# Minibinder interactions with an Acidianus RNA methyltransferase

The target was an RNA methyltransferase from Acidianus.

Target sequence: MESKGKQPRLIVTTYTGKDKKCIPEILNRLFISDPYAEAFEIKKNVILVYSTLSSIEAYGLLRSAPPSCAAKVFYIDLVVKIDELKTLFDSVTKILLNKKIDRFYVECINRGSNVDCREIEIGIGIAMKNFAVVDFSSYNIVFINIINDYAYVSVMNKGQEKFRSTPSDKI

Starting binder: MDRSKEDFKNAYKFFEALAKLVEELEKNEGMSKEEVKEKIEKFLEELEKLSDDELVKVKFKGDSVVVPAKDARIVVKFFLLLYSD

Modelled complex:
């Protein structure tokens, strides 16, 4: 269940050198519904967005008029401090079970931490072994952005993290 | 299938092989939970002597699974975490 207060809602990545330009563009979209939204460059080319909007609402505002500077967007389902990997595995398991996801894969993205993404990907796969199949062609992707001491979990559909879509069919 | 996807499948097979071995030890050989835990901990100690890319072959009743030692250590550590609780 998503918190109602001002919380981290999105991770937005930018093209190289465009993060300063990107923050005003992101905030101008969010100000439509949350005039107190904030966005910070938490790592080079990685922007963390805070808002009272839900993660899906904030995501929708950006999708409807994508910032020119932005490469990817992840709506945040969960933030977990990384000091015990079991807590992360249990929390992701709960989300996947609540969403009734039976087929998925994990894409762990380490953005400068000492955390081993292989351990996270294998661990979540094992934690879910009795409930779901890990399938790398799956439409359901569990994105885990590791930034500093935190894991930012985004359960998304393939392609939702990209502002540019590859045409699937051209007639 | 690319090699990294096959490596993940082998890690999952390794976990299942370990779970079957533990079931055999408990049900058919009557080992206590403490005795099984000690056995698994000793196995992890041996795995920690290997370099990450060194291949580990694990056999259980004719089945064999090959994984890199790094993946084997990850699987065994996670198994111990679950088994201890």

All structures and effects described here were predicted by computation, not measured in experiments.

## The binder's first and third helices

The mutant bearing Phe8→Met/Phe78→Trp was predicted to bind better than the starting design, and became the reference, the best design so far. In helix 1, Met8 kept the phenylalanine's contacts with target Arg118, Glu121 and Phe136 and added Ile122. In helix 3, Trp78 still lay against target Phe89, Gly123 and Ile126 but also reached Lys86, which gained a salt bridge to binder Asp85. Fuller packing probably helped, although neither swap was tested alone.

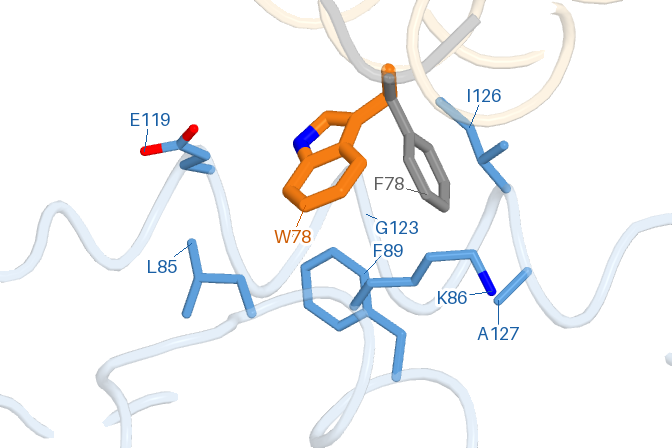
Phe78→Trp near target Lys86, Phe89 and Ile126, with the old side chain gray, the new one orange and target residues blue. Dashes in these pictures mark polar contacts in a single prediction; some don't hold up in repeat predictions, and the text doesn't count them.

The pair Ser4→Leu/Phe15→Tyr weakened the predicted interaction and was dropped. Binder Ser4, in the amino-terminal loop, had hydrogen-bonded to target Arg118, which leucine only grazed. Tyr15 met target Ile126 and Lys129 just as phenylalanine had, so the lost hydrogen bonds were the likelier cause.

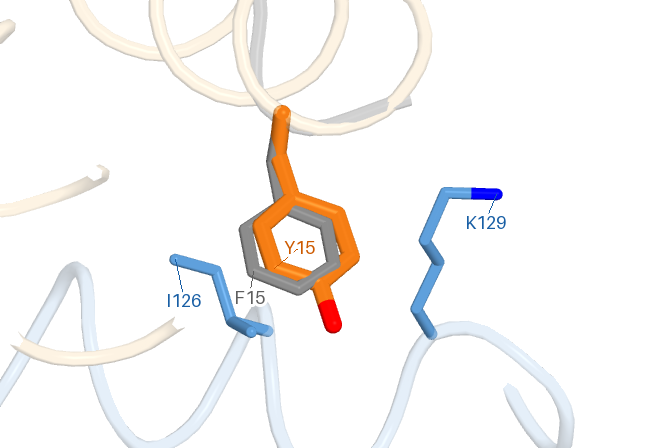
Phe15→Tyr beside target Ile126 and Lys129.

With Arg3→Leu/Tyr12→Leu, predicted affinity rose, and this mutant became the reference. Binder Arg3 had made no lasting contact, whereas Leu3 nestled against target Arg118, Glu121 and Ile122. Leu12 kept target Gly125 and Ile126 but gave up Ile122, Val134 and a hydrogen bond to the Glu121 backbone. Binder Asp2 and Asp7 also engaged Arg118. The gains around the loop may have outweighed the loss of the ring.

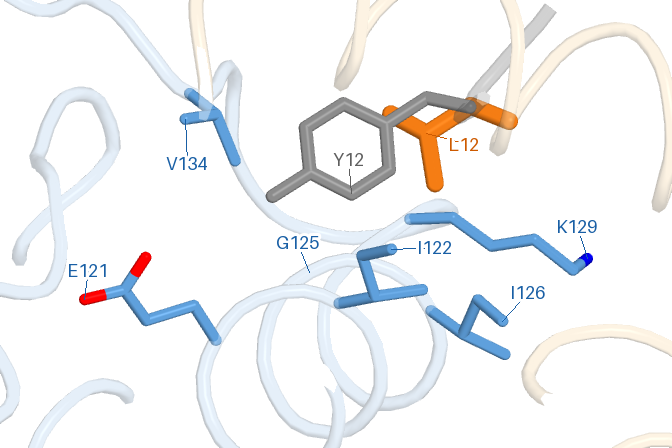
Tyr12→Leu among target Glu121, Ile122, Gly125, Ile126 and Val134.

The binder carrying Asp7→Asn/Ala11→Leu was expected to hold the target less well than the reference and was set aside. In helix 1, the salt bridge from position 7 to target Arg118 became a hydrogen bond, while Leu11 found no partner beyond the alanine's, target Ile122. Binder Asp2 and Leu3 also lost their hold on Arg118, suggesting that one or both swaps unsettled the loop.

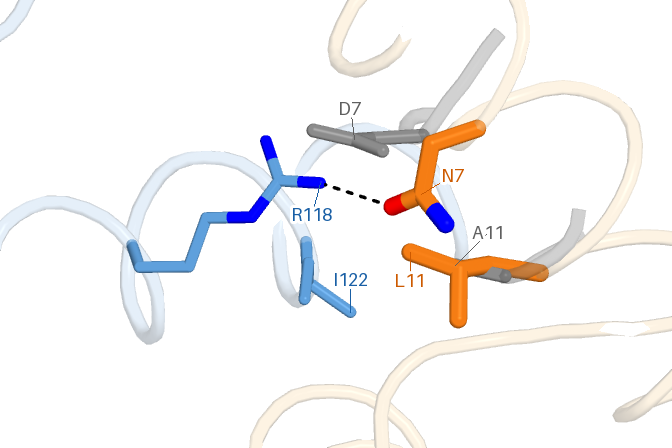
Asp7→Asn/Ala11→Leu with target Arg118 and Ile122.

## The amino terminus and the surroundings of target Arg118

The single swap Met1→Ser strengthened the modelled interaction and was carried forward. Methionine had no stable partner. Ser1 rested against target Cys117 and Arg118, hydrogen-bonded to Glu121, and paired backbone to backbone with Cys108 in a strand. Binder Asp2 traded its backbone hydrogen bond to Arg118 for a salt bridge. A small polar residue apparently let the chain end settle into this site.

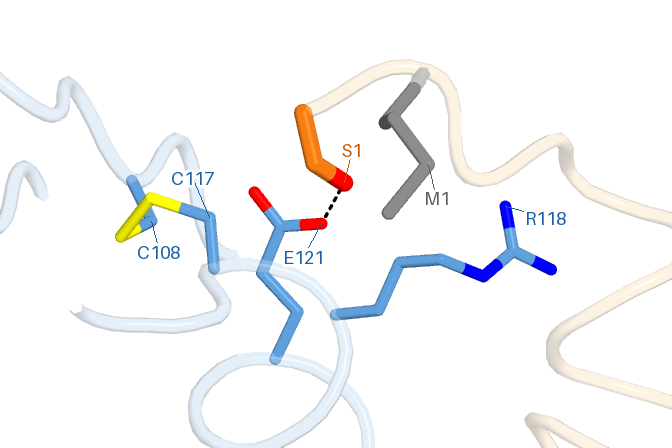
Met1→Ser near target Cys108, Cys117, Arg118 and Glu121, with the old binder laid onto the new pose.

Next came Asp71→Ile/Val75→Ile in helix 3. Predicted affinity fell far below that of the reference, and the pair was discarded. Ile71 still touched target Ile122 but could not replace the aspartate's salt bridge to Arg118, and the bridges from binder Asp2 and Asp7 vanished too. Ile75 left target Ile126 and merely brushed Ile122. Disruption of the acidic cluster around Arg118 was a plausible cause.

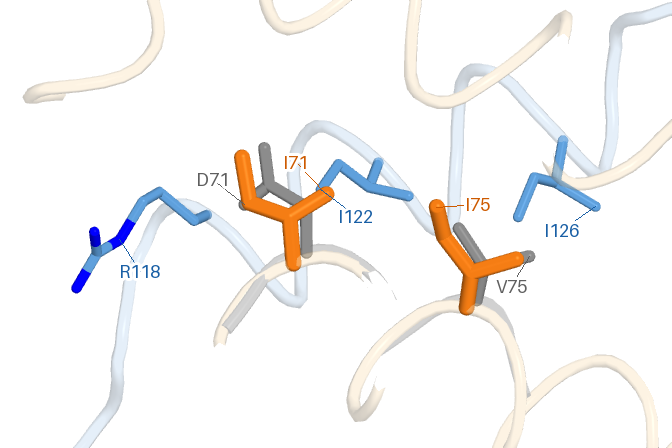
Asp71→Ile/Val75→Ile with target Arg118, Ile122 and Ile126.

The Lys5→Trp mutant was predicted to bind about as well as the reference, which was retained. Near the start of helix 1, lysine had leaned on target Phe136, and tryptophan spread onto Val134 and Asp135 as well. Covering more of this target loop brought no evident benefit.

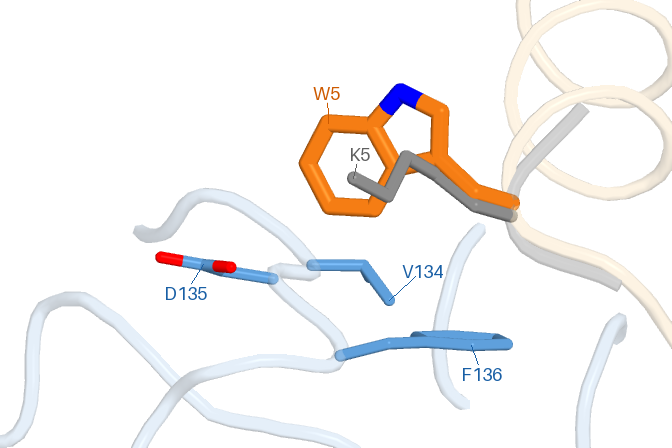
Lys5→Trp against target Val134, Asp135 and Phe136.

Asp7→Thr greatly weakened the computed interaction and was rejected. Threonine scarcely reached target Arg118, the aspartate's salt-bridge partner. Binder Asp2 also lost its bridge, Ser1 its backbone hydrogen bond to target Glu121, and Leu12 its contact with target Gly125. The β-branched side chain may have distorted the start of the helix and displaced the adjoining loop.

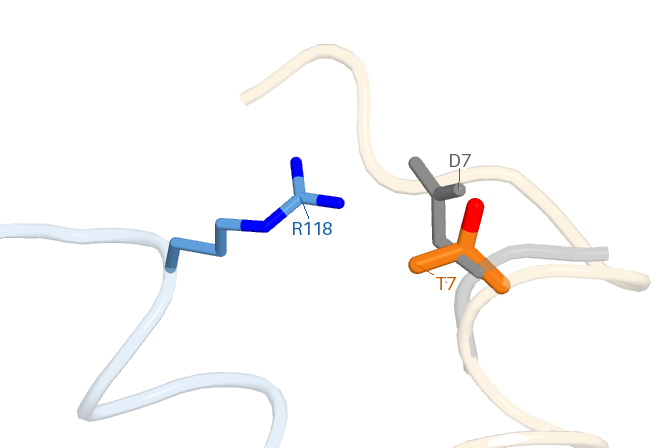
Asp7→Thr beside target Arg118.

For Asp7→Gly/Val75→Ile, predicted affinity was essentially unchanged, and the reference stood. Gly7 made no lasting contact, and Ile75 lay on target Ile126 as valine had. The Asp7 bridge to target Arg118 was gone, but so was a close approach of binder Lys70 to that arginine, perhaps relieving repulsion. The bridge was therefore dispensable here, and its loss alone seemed insufficient to explain the threonine result. Ile75 being tolerated also pointed to Asp71→Ile as the costly swap earlier.

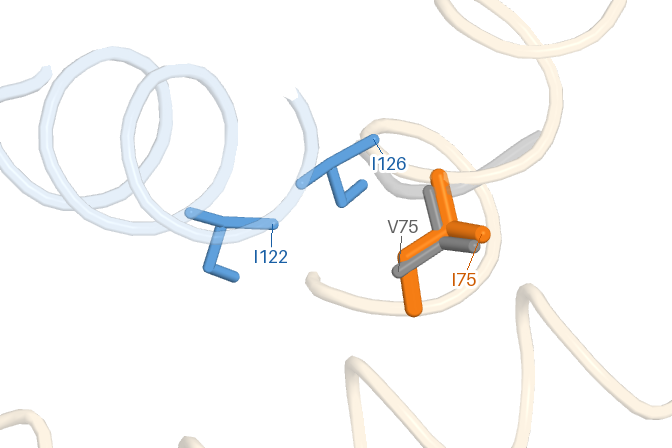
Val75→Ile near target Ile122 and Ile126.

## Along the binder's first helix

The binder with Phe15→Tyr alone was expected to bind much like the reference, and the swap was not kept. Either ring lay against target Ile126 and Lys129, and the hydroxyl found no partner. This supported Ser4→Leu as the source of the earlier decline, although the background had since changed.

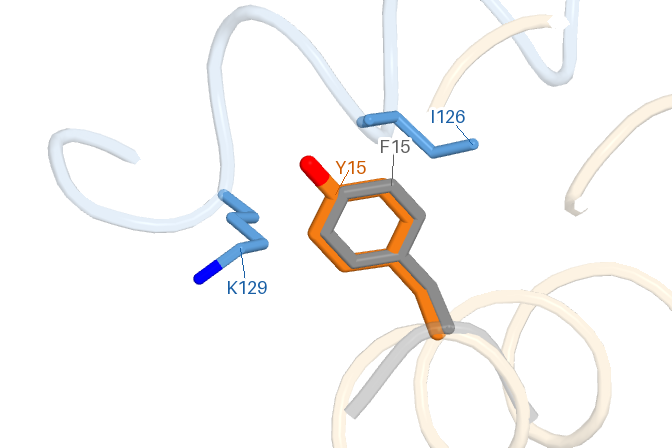
Phe15→Tyr with target Ile126 and Lys129.

Leu12→Gln left the predicted interaction about the same, so leucine stayed. Glutamine preserved the packing on target Gly125 and Ile126, reached Lys129 and hydrogen-bonded to the Gly125 backbone. The cost of shielding a polar amide from water may have offset that bond.

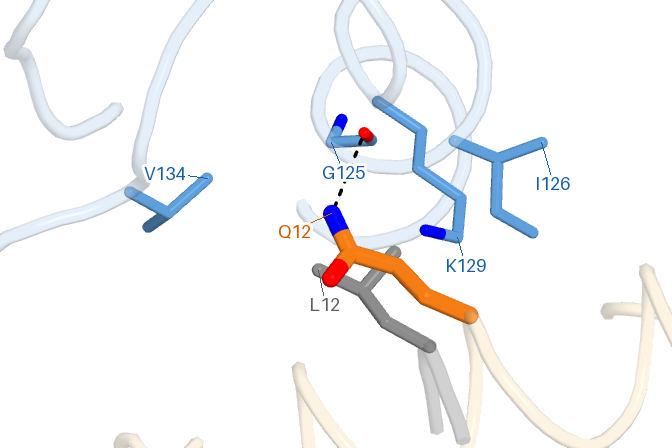
Leu12→Gln beside target Gly125, Ile126 and Lys129.

With Lys5→Asn, computed affinity increased, and the mutant became the reference. Asparagine retained the contact with target Phe136 and added hydrogen bonds to its backbone and to Asp135. Binder Leu3 also gained contact with target Glu121 and Phe136. Set beside the tryptophan result, this suggested that the target loop rewarded well-placed polar groups more than bulk.

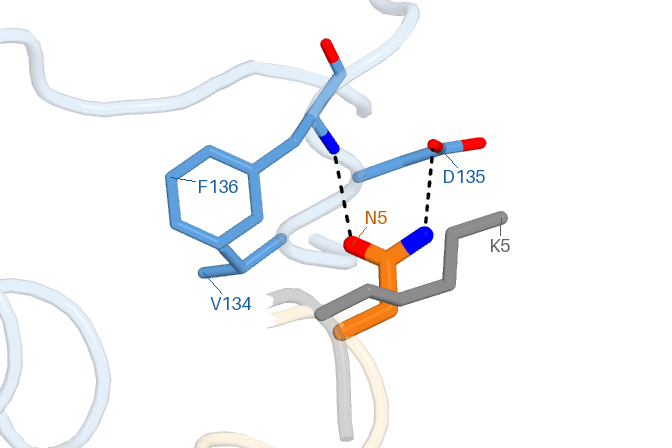
Lys5→Asn at target Val134, Asp135 and Phe136.

The Met8→Lys mutant was predicted to bind far worse than the reference and was abandoned. Methionine had covered target Ile122, Gly125 and Val134. Lysine turned toward target Phe136, forming a salt bridge with Glu121 and a hydrogen bond to the Val106 backbone, while binder Leu3 lost Glu121 and Phe136. The polar bonds apparently could not repay the loss of nonpolar packing.

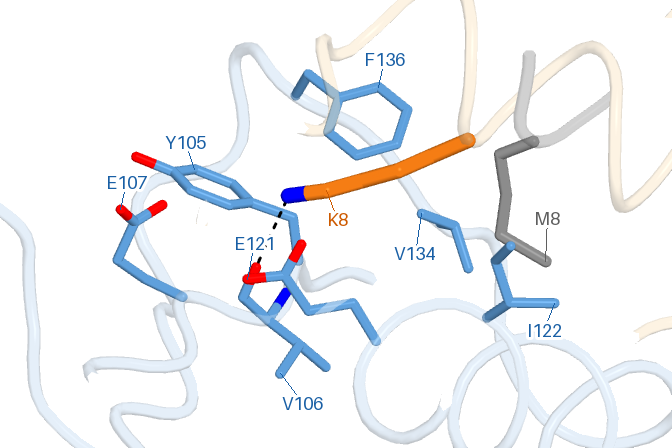
Met8→Lys among target Val106, Glu121, Ile122, Val134 and Phe136.

Together, Asn5→His/Met8→Tyr weakened the modelled interaction, and neither was kept. His5 still touched target Phe136 but lacked the asparagine's hydrogen bonds. Tyr8 bonded to the target Gly125 backbone and touched Val134 and Phe136, but left Ile122, as did binder Asp71. Either swap could have been responsible.

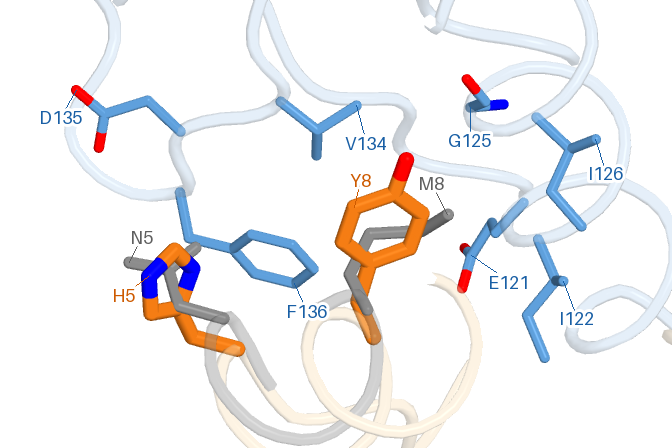
Asn5→His/Met8→Tyr near target Ile122, Gly125, Val134, Asp135 and Phe136.

With Met8→Phe, predicted affinity neither rose nor fell appreciably, and methionine remained. The ring covered the same target residues, Ile122, Gly125 and Val134, and added Ile126. Binder Leu12 meanwhile moved from Ile126 to Lys129, which lost its salt bridge to binder Glu16. Packing seemed to have been redistributed without net gain.

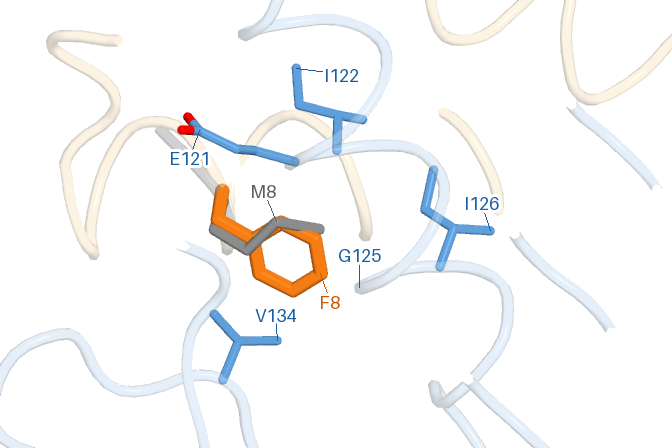
Met8→Phe against target Ile122, Gly125, Ile126 and Val134.

## What the target wants from a binder

The best design carried Met1→Ser/Arg3→Leu/Lys5→Asn/Phe8→Met/Tyr12→Leu/Phe78→Trp. It was predicted to bind far better than the starting design, with a confidently modelled interface.

Final binder: SDLSNEDMKNALKFFEALAKLVEELEKNEGMSKEEVKEKIEKFLEELEKLSDDELVKVKFKGDSVVVPAKDARIVVKWFLLLYSD

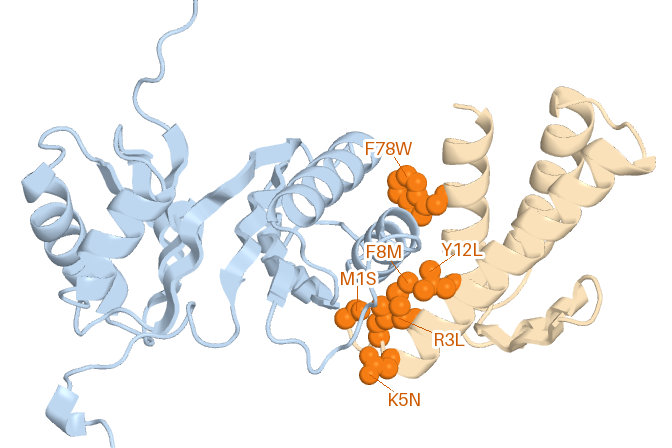
The final complex, with the target pale blue, the binder pale orange and side chains that differ from the start as orange spheres.

The predictions favored nonpolar cover for the target helix bearing Ile122, Gly125 and Ile126. Binder Leu3, Ala11, Leu12, Phe15 and Ile74 supplied it, along with methionine or phenylalanine at position 8. Position 12 also tolerated glutamine, and position 15 tyrosine. Binder Trp78 and Leu81 extended the packing to the target helix carrying Lys86 and Phe89.

Around this core, the predictions favored short polar side chains: binder Ser1 for target Glu121, and binder Asn5 for target Asp135 and the Phe136 backbone. Target Arg118 was met by binder Asp2, Asp7 and Asp71, of which Asp7 could give way to glycine in one pairing.

The clearest swaps to avoid were lysine at binder position 8 and threonine at position 7. Replacing Ser4 or Asp71 with a hydrophobic residue also looked unfavorable, although each was tested only alongside another swap.